# Shaping a minibinder for a SpoVG family protein

The target, a SpoVG family protein from Bacillota: MEITDIRMNLLDNAGGVKAIGSFSLDNSFAVRGMRVMEDKKGRNFVAFPSRERANGDYEDIAFPLSKEFYHQITDAFMKEFHRKQEEMASQEQDKFQDQGQKPTEDVPKPHRGRGR

The starting minibinder, 64 residues long: GLSFEEKERRIYSKVRDLRERKGRNLKIRIPKIGDDFMNVVFKLNGYYSHFTTFDEVMEYLRSL

The two are predicted to dock like this:
């Protein structure tokens, strides 16, 4: 059984939830409500979909039934989380560099501002 | 070692004690993944704590 089609949106928050996402099993069964969390010590971990019970506790509604499958899922999700963070950091760096020095000296020209 | 069910009983017993005697608003979830593996998440005062071993869970609960 393979972990397929991991999708994830990074969140910019101070509340301990760093991402939300989903995955599929063999491109055939989707699991939504996955989260990447930050614990009190600043470490990231993967949380499975859950709901609040009437007594205020929580229960996971979709989760693995073996340690091996647990690590398969959580390792894949964490890999995608780090890839997305690196992608976002690279995009921010590219935006900064694309704004490079423009007004005075960027163009070999008689005297034009590119917008160009 | 202890079975998952015995570990679960000990964890919930301590959580109940903390809620009743110390007024802790502690939330917990513990899916059964296997006898020697735990995936326990606590929420307390807006902070999350995550542990994958029974010893870590009990150490955390004793610190509260």
């Amino acid at each position: 059984m393979e972990i397929t089609d991991i999708r994830m949106n990074l969140l910019d928050n101070a509340g301990g939830v760093k991402a939300i996402g989903s995955f599929s099993l063999d491109n055939s069964f989707a699991v939504r409500g996955m989260r990447v969390m930050e614990d009190k010590k600043g470490r990231n971990f993967v949380a499975f979909p859950s709901r609040e019970r009437a007594n205020g506790d929580y229960e996971d509604i979709a989760f693995p039934l073996s340690k091996e499958f647990y690590h398969q899922i959580t390792d894949a999700f964490m890999k995608e989380f780090h890839r997305k963070q690196e992608e976002m950091a690279s995009q921010e760096q590219d935006k900064f560099q694309d704004q490079g020095q423009k007004p005075t000296e960027d163009v070999p020209k008689p005297h034009r501002g590119r917008g160009r | 070692g202890l079975s998952f069910e015995e570990k679960e009983r000990r964890i919930y017993s301590k959580v109940r004690d903390l809620r009743e005697r110390k007024g802790r608003n502690l939330k917990i979830r513990i899916p059964k993944i296997g006898d020697d593996f735990m995936n326990v998440v606590f929420k307390l005062n807006g902070y999350y704590s995550h542990f994958t071993t029974f010893d870590e869970v009990m150490e955390y609960l004793r610190s509260l």

The binder meets the target mainly through three strands. The first runs along the target's Tyr58 and Asp60 toward Phe63 and Ser66. The second reaches a target helix carrying Lys67, Tyr70 and His71, and the third lies against the target's Met37, Lys40 and Phe45.

All structures and binding outcomes here are computational predictions, and none has been measured. Each round edits the current lead, meaning the best design so far.

## Around the edges of the site

Round 1 makes R19F in the binder's first helix, where Arg19 forms a salt bridge with the target's Asp57. Computed binding is about the same, so the starting design remains the current lead. Phe19 finds no lasting partner, and the binder's Lys27 and Ile28 lose their contacts too, which suggests that this edge can loosen at little cost.

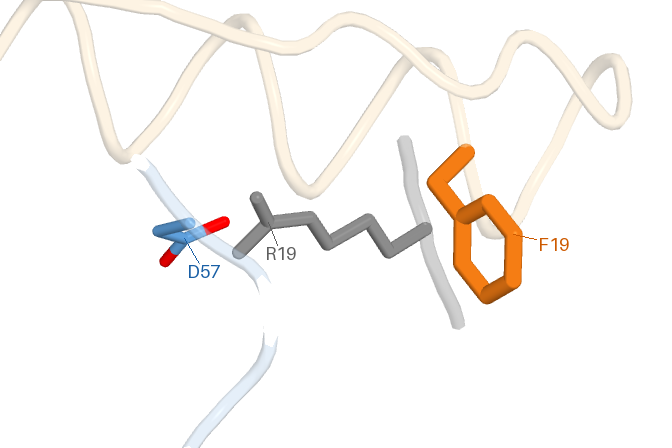
R19F beside the target's Asp57, with the old side chain in gray, the new one in orange and target residues in blue. Throughout, dashed lines are the polar contacts of just the one model drawn; the text goes by what most predictions agree on, which may be fewer bonds.

Round 2 tries I33L/F37Q. The binder's Ile33 rests on the target's Ser66 and Tyr70, while Phe37 covers the target's Lys67, Tyr70 and His71. The pair is inferior by the score and is dropped. The model cannot place this binder reliably, so there are no new contacts to read. Losing an aromatic ring against the helix may hurt, but either edit could be responsible.

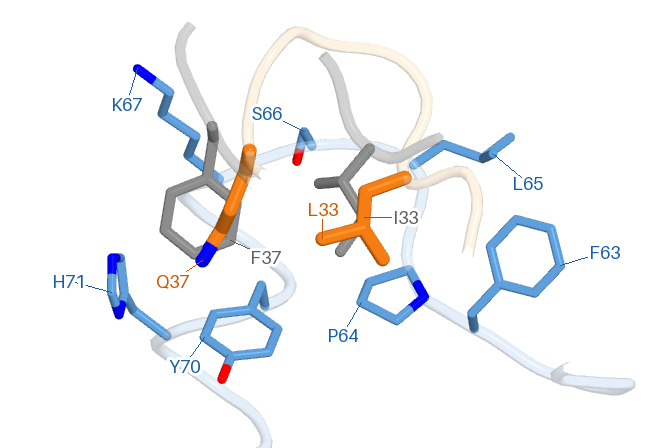
I33L/F37Q with the target's Phe63 through Lys67, Tyr70 and His71.

In round 3, H50I replaces a third-strand histidine that touches the target's Phe45 and hydrogen-bonds to its Tyr70. Computed binding goes down. Ile50 meets the target's Asp39 and Phe45 but cannot make the hydrogen bond, and the binder's Phe37 slips off the target's His71. The lost bond, an awkward branched shape or both may be the cause.

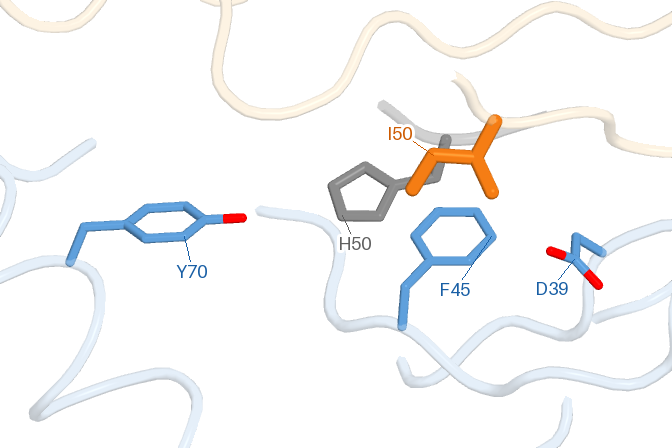
H50I among the target's Asp39, Phe45 and Tyr70.

## The strand facing the target's Asp60

Round 4 brings R29K. The binder's Arg29 lies against the target's Ser50, Tyr58 and Asp60, with a hydrogen bond to Ser50 and a salt bridge to Asp60, close to the target's positively charged Arg35. Lysine is superior by the score, and this design becomes the current lead. Lys29 keeps the salt bridge and the Tyr58 contact, and trades Ser50 for a hydrogen bond to the backbone of the target's Phe48. Arg35 is still nearby, so a better fit for the slimmer side chain seems likelier than relief from repulsion.

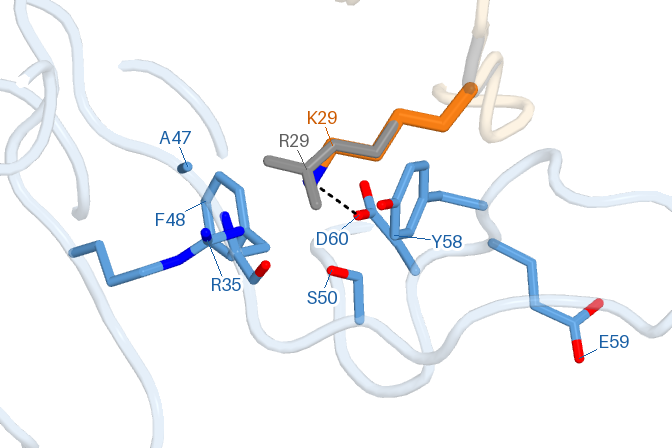
R29K with the target's Arg35, Phe48, Ser50, Tyr58 and Asp60.

With K29E, round 5 reverses the charge of that lysine, the partner of the target's Asp60. Computed binding goes down sharply, and the lysine stays. Glu29 still touches the target's Tyr58 and Asp60, but now two carboxylates sit together where there was a salt bridge. Their repulsion is the likely problem.

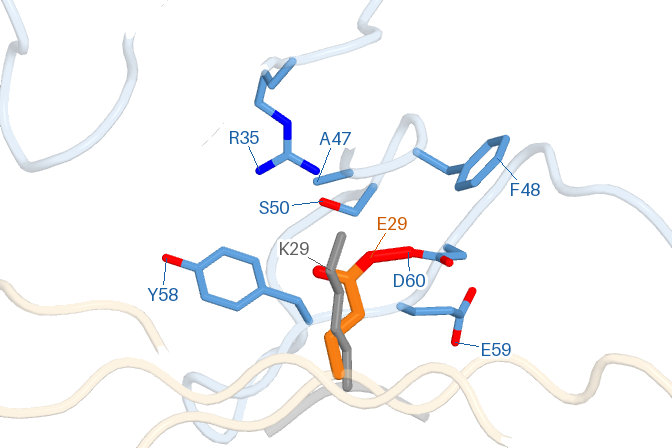
K29E near the target's Arg35, Tyr58 and Asp60.

Round 6 combines P31Q/Y47E. The binder's Pro31 sits against the target's Asp60 and Phe63, and Tyr47 leans on the target's Lys40. Computed binding goes up, and both edits join the current lead. Each new residue keeps the old one's partners, so the contacts do not explain the gain. Glutamine may suit a strand better than proline, and glutamate may complement the charge of Lys40, but this round cannot separate the two.

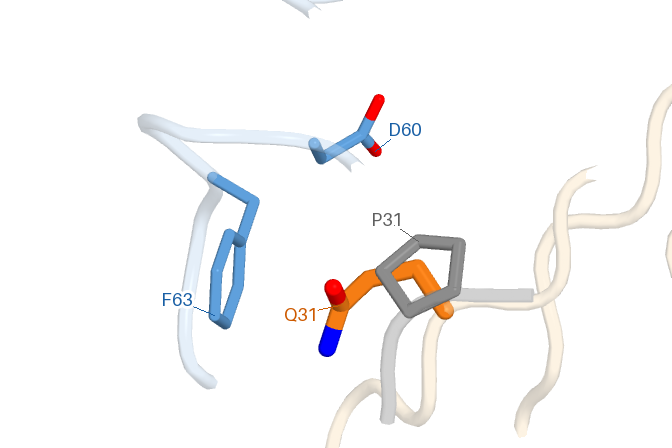
P31Q against the target's Asp60 and Phe63.

## The flanks and the binder's periphery

Round 7 tests I33L/Y48R. In the current lead, Ile33 touches the target's Pro64, Ser66 and Tyr70. The binder's Tyr48 lies over the target's Gly16, Met37 and Phe45 and pairs backbones with its Lys40. By the score, the variant is inferior. Leu33 gains backbone hydrogen bonds to the target's Ser66 and Lys67, and Arg48 bonds to the backbone of its Gly15, while the binder's Asn39 loses its bond to Tyr70. A charge may be unwelcome on the greasy Met37 and Phe45, though the leucine could also be at fault.

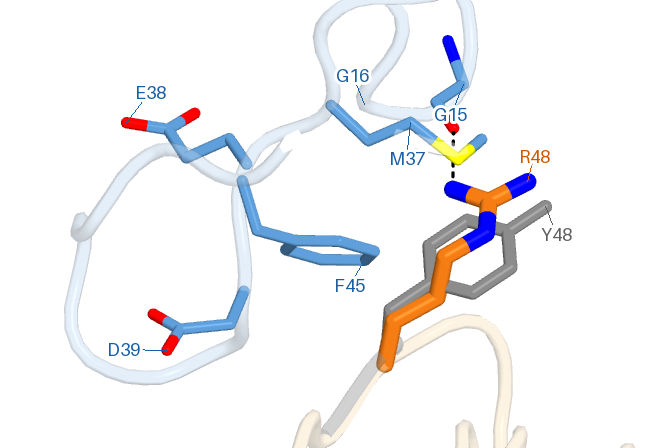
Y48R with the target's Gly15, Gly16, Met37 and Phe45.

R24L/V57A, in round 8, alters a binder loop and the second helix at positions with no persistent hold on the target. Computed binding holds level, and neither edit is kept. The replacements also stay clear of the target, which probably explains the indifference.

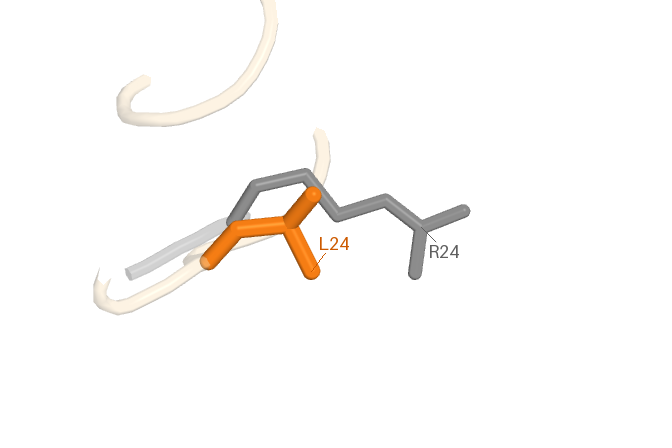
R24L, with no target residue close enough to draw.

## Along the target's Gly56 to Phe63

Round 9 makes I28Y/Q31H. The binder's Ile28 uses its backbone to hydrogen-bond with the target's Asp57 and Tyr58, and Gln31 rests against the target's Asp60 and Phe63. The result is far inferior by the score. His31 adds a bond to the Asp60 backbone, but Tyr28 comes away from the target, and the binder's Asn39 again loses its bond to the target's Tyr70. Disrupted strand pairing is a plausible cause, with the blame unresolved between the edits.

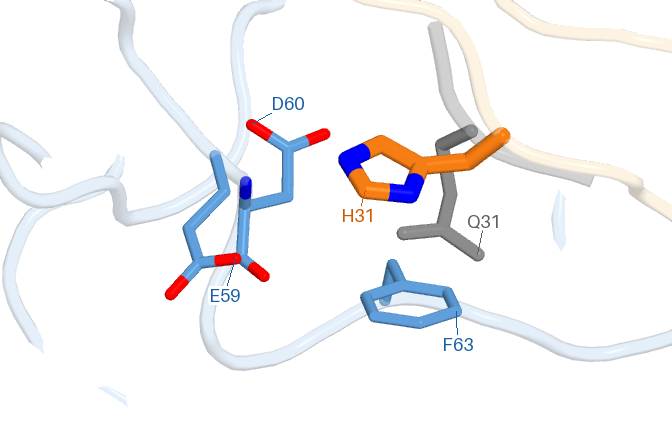
Q31H beside the target's Glu59, Asp60 and Phe63.

Round 10 puts I28N/Q31W at the same two positions, the backbone-bonded isoleucine and the glutamine over the target's Asp60 and Phe63. Computed binding goes a long way down. Yet Asn28 keeps the backbone bonds and adds a side-chain bond to the target's Asp57, while Trp31 reaches its Glu59 and bonds to Asp60. The binder's Asn39 loses its bond to the target's Tyr70. Extra contacts are no guarantee of improvement, and a bulky ring at position 31 may strain the fit.

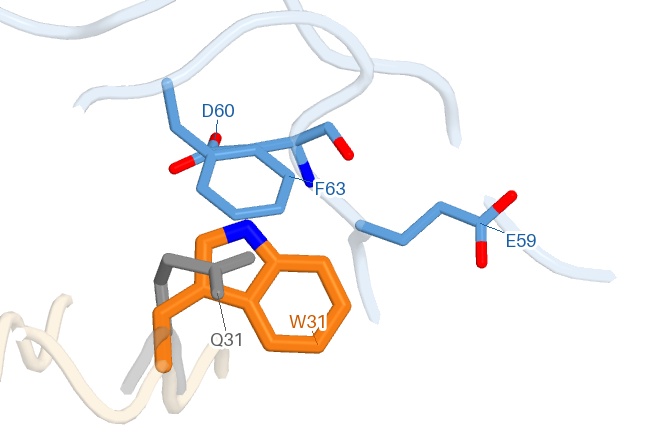
Q31W with the target's Glu59, Asp60 and Phe63.

In round 11, Q31M alone replaces the glutamine lying on the target's Asp60 and Phe63. Methionine proves inferior by the score, so Gln31 stays. Met31 keeps both neighbors and also reaches the target's Phe48, while the binder's Lys29 ends up near the like-charged target Arg35. The two side chains are similar in length, suggesting that a polar amide is the better neighbor for Asp60.

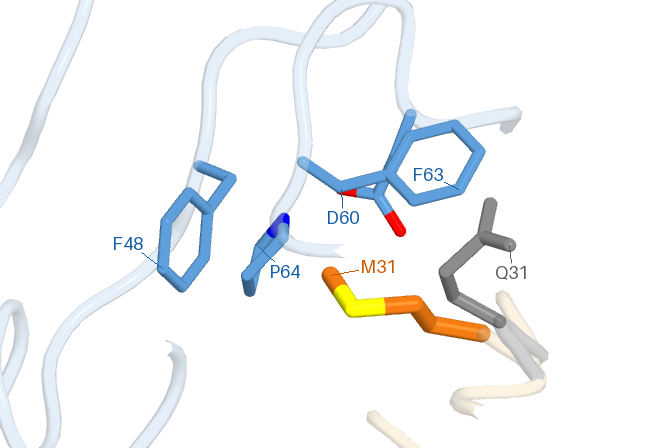
Q31M among the target's Phe48, Asp60, Phe63 and Pro64.

Round 12 pairs L26I/V41R. The binder's loop residue Leu26 only grazes the target's Asp57, and second-strand Val41 touches the target's Phe45. There is no real change in computed binding, and the current lead stands. Ile26 remains marginal. Arg41 keeps the Phe45 contact and hydrogen-bonds to the target's Ser50, but it also approaches the target's Arg35, so attraction and repulsion may cancel.

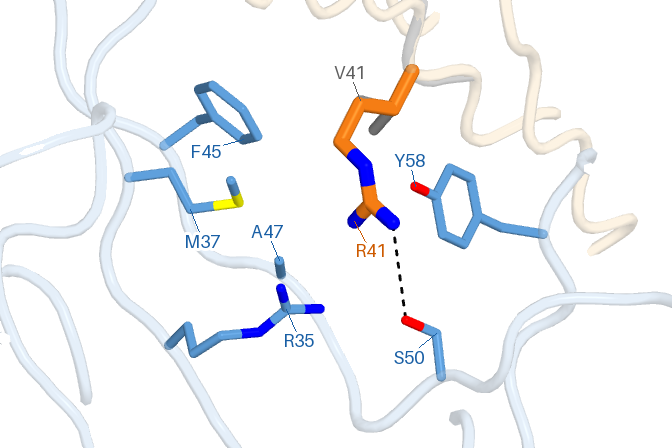
V41R near the target's Arg35, Phe45 and Ser50.

Round 13's L26Y/I28V changes that loop leucine along with Ile28, whose backbone holds the target's Asp57 and Tyr58. Computed binding goes down. Tyr26 still only brushes Asp57, and Val28 keeps the Asp57 bond but loses the pairing with Tyr58. Isoleucine may help seat this strand, although every replacement for it has come with another edit.

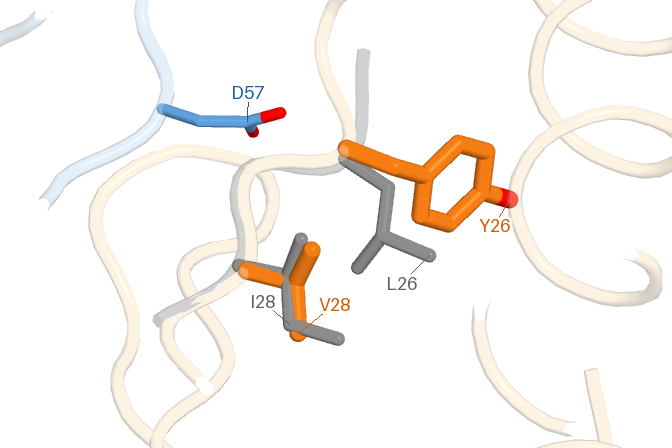
L26Y/I28V beside the target's Asp57.

Round 14 swaps two binder lysines with K27R/K43L. Lys27 contacts the target's Gly56, and Lys43 just skims its Tyr58. The score rates the variant about equal, and it is set aside. Arg27 gains a salt bridge to the target's Glu52 and a hydrogen bond to Tyr58, while Leu43 has no settled contact. The new bonds may be worth little at an edge where water competes for them.

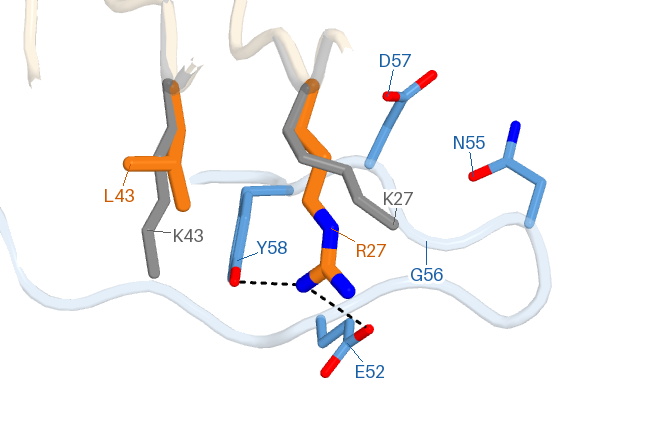
K27R/K43L with the target's Glu52, Gly56 and Tyr58.

K27Q/Q31H, in round 15, replaces the lysine beside the target's Gly56 and the glutamine beside its Asp60 and Phe63. Computed binding goes down steeply. Gln27 bonds to the Gly56 backbone. His31 bonds to the Asp60 backbone and exchanges Phe63 for the target's Glu59, and the binder's Asn39 loses its bond to the target's Tyr70. Every design with an aromatic ring at position 31 has now fared much worse, which implicates the ring without isolating it.

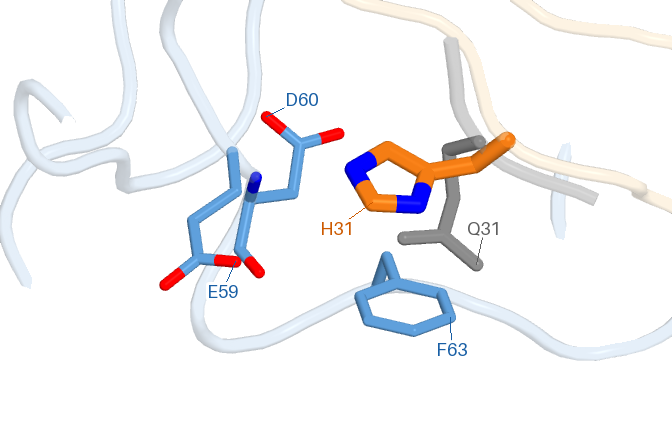
Q31H near the target's Glu59, Asp60 and Phe63.

Round 16 makes Q31P/V41I, restoring proline where Gln31 meets the target's Asp60 and Phe63 and enlarging the valine on its Phe45. This combination is inferior by the score. Both positions keep their partners, but the binder's Ile28 loses its backbone pairing with the target's Tyr58, and Lys29 sits near the target's Arg35. Proline lacks a backbone NH and may distort the strand, though V41I could contribute.

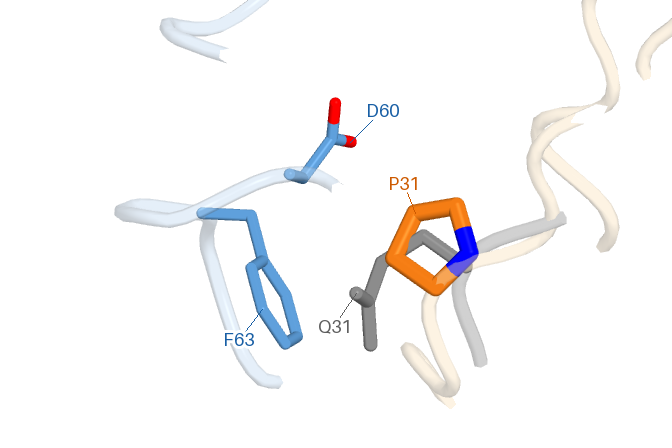
Q31P against the target's Asp60 and Phe63.

## The target's helix and its neighbors

Round 17 introduces G34E/L44D. The binder's Gly34 makes only glancing contact with the target's Leu65 and Ser66, and Leu44 has no regular partner on the target. The pair is superior by the score and is carried into the current lead. Glu34 lies along the target's Lys67 and hydrogen-bonds to its backbone, while Asp44 stays off the interface. That makes Glu34 the likelier contributor, though neither edit is tested alone. The bond from the binder's Asn39 to the target's Tyr70 disappears here too, so its loss need not be harmful.

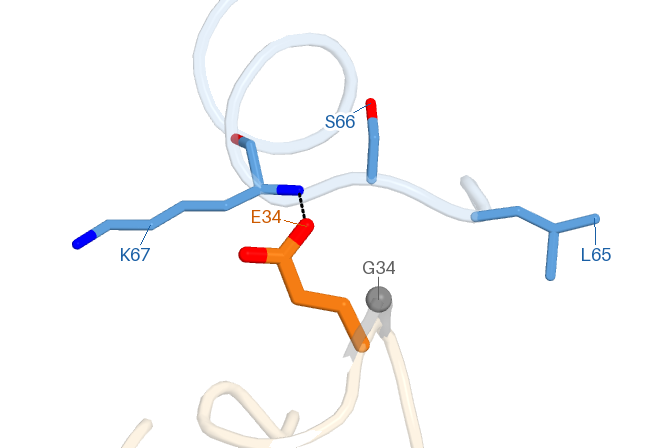
G34E with the target's Leu65, Ser66 and Lys67.

Round 18 tries K29L/H50M. The binder's Lys29 spans the target's Tyr58, Glu59 and Asp60, forming a salt bridge to the last, and His50 touches the target's Phe45 and bonds to its Tyr70. Computed binding is essentially unchanged, so the edits are left behind. Both polar links vanish, but Leu29 and Met50 preserve the packing. The binder's Asn39 now bonds to the target's Asp60, and binder Thr52 takes its place against Tyr70. Those shifts may compensate, and neither lost link appears indispensable.

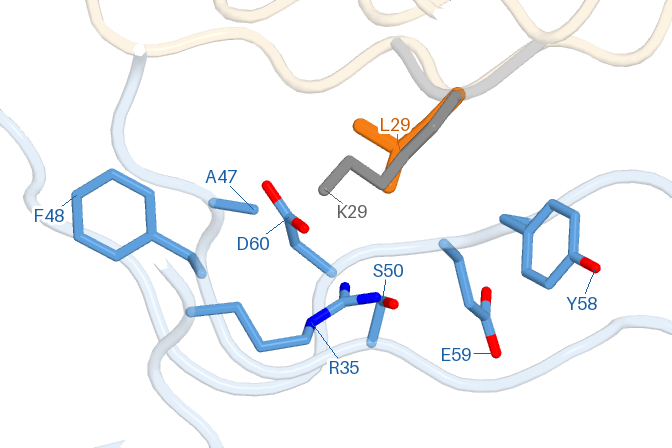
K29L beside the target's Tyr58, Glu59 and Asp60.

In round 19, I33H/F37I changes the binder's Ile33, nestled against the target's Pro64, Leu65, Ser66 and Tyr70, and Phe37, which covers the target's Lys67, Tyr70 and His71. By the score, this design is far inferior. His33 shifts toward the target's Phe63 and bonds to the Pro64 backbone, Ile37 keeps the same neighbors, and the binder's His50 loses its bond to Tyr70. A polar ring and a smaller hydrophobic side chain probably cover this patch less well, but their shares of the loss are unknown.

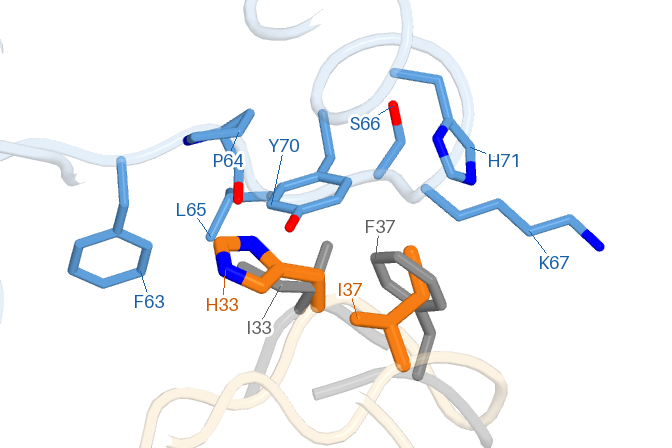
I33H/F37I with the target's Phe63 through Lys67, Tyr70 and His71.

## The whole interface

The best design overall comes from round 17. It carries R29K/P31Q/G34E/L44D/Y47E, and its computed binding is far above that of the starting design.

Its sequence: GLSFEEKERRIYSKVRDLRERKGRNLKIKIQKIEDDFMNVVFKDNGEYSHFTTFDEVMEYLRSL

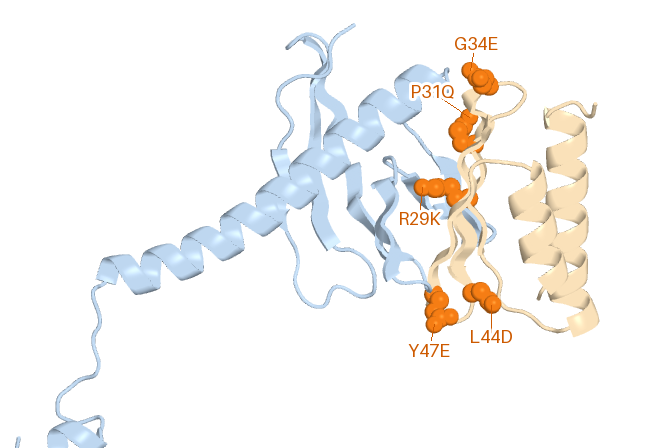
The final complex, with the target in pale blue, the binder in pale orange and side chains that differ from the start as orange spheres.

The predictions favor a first strand that pairs with the target's Tyr58 backbone and presents slim side chains to its Asp60. On the binder, that means isoleucine at 28, lysine over arginine at 29, and glutamine at 31. Leucine at 29 is tolerated alongside Met50, but an acid there is strongly disfavored. At 31, methionine loses on its own, and designs with proline or especially an aromatic ring also trail.

Against the target's Tyr70 and its helix, the predictions favor keeping the binder's hydrophobic Ile33 and aromatic Phe37. Over the target's Phe45, the preferred design has Val41, Tyr48 and His50; isoleucine at 50 is best avoided, and arginine at 48 is suspect. Binder glutamates at 34 and 47, beside the target's Lys67 and Lys40, each belong to an improving pair. Apart from H50I, the evidence in these regions comes from combined edits, so it supports the arrangement more firmly than any one residue.

Adding polar contacts at binder positions 27 and 41 brings no evident predicted gain. What the models favor is an undistorted strand, hydrophobic cover for the target's Phe45 and Tyr70, and acidic side chains placed near its lysines and away from its Asp60.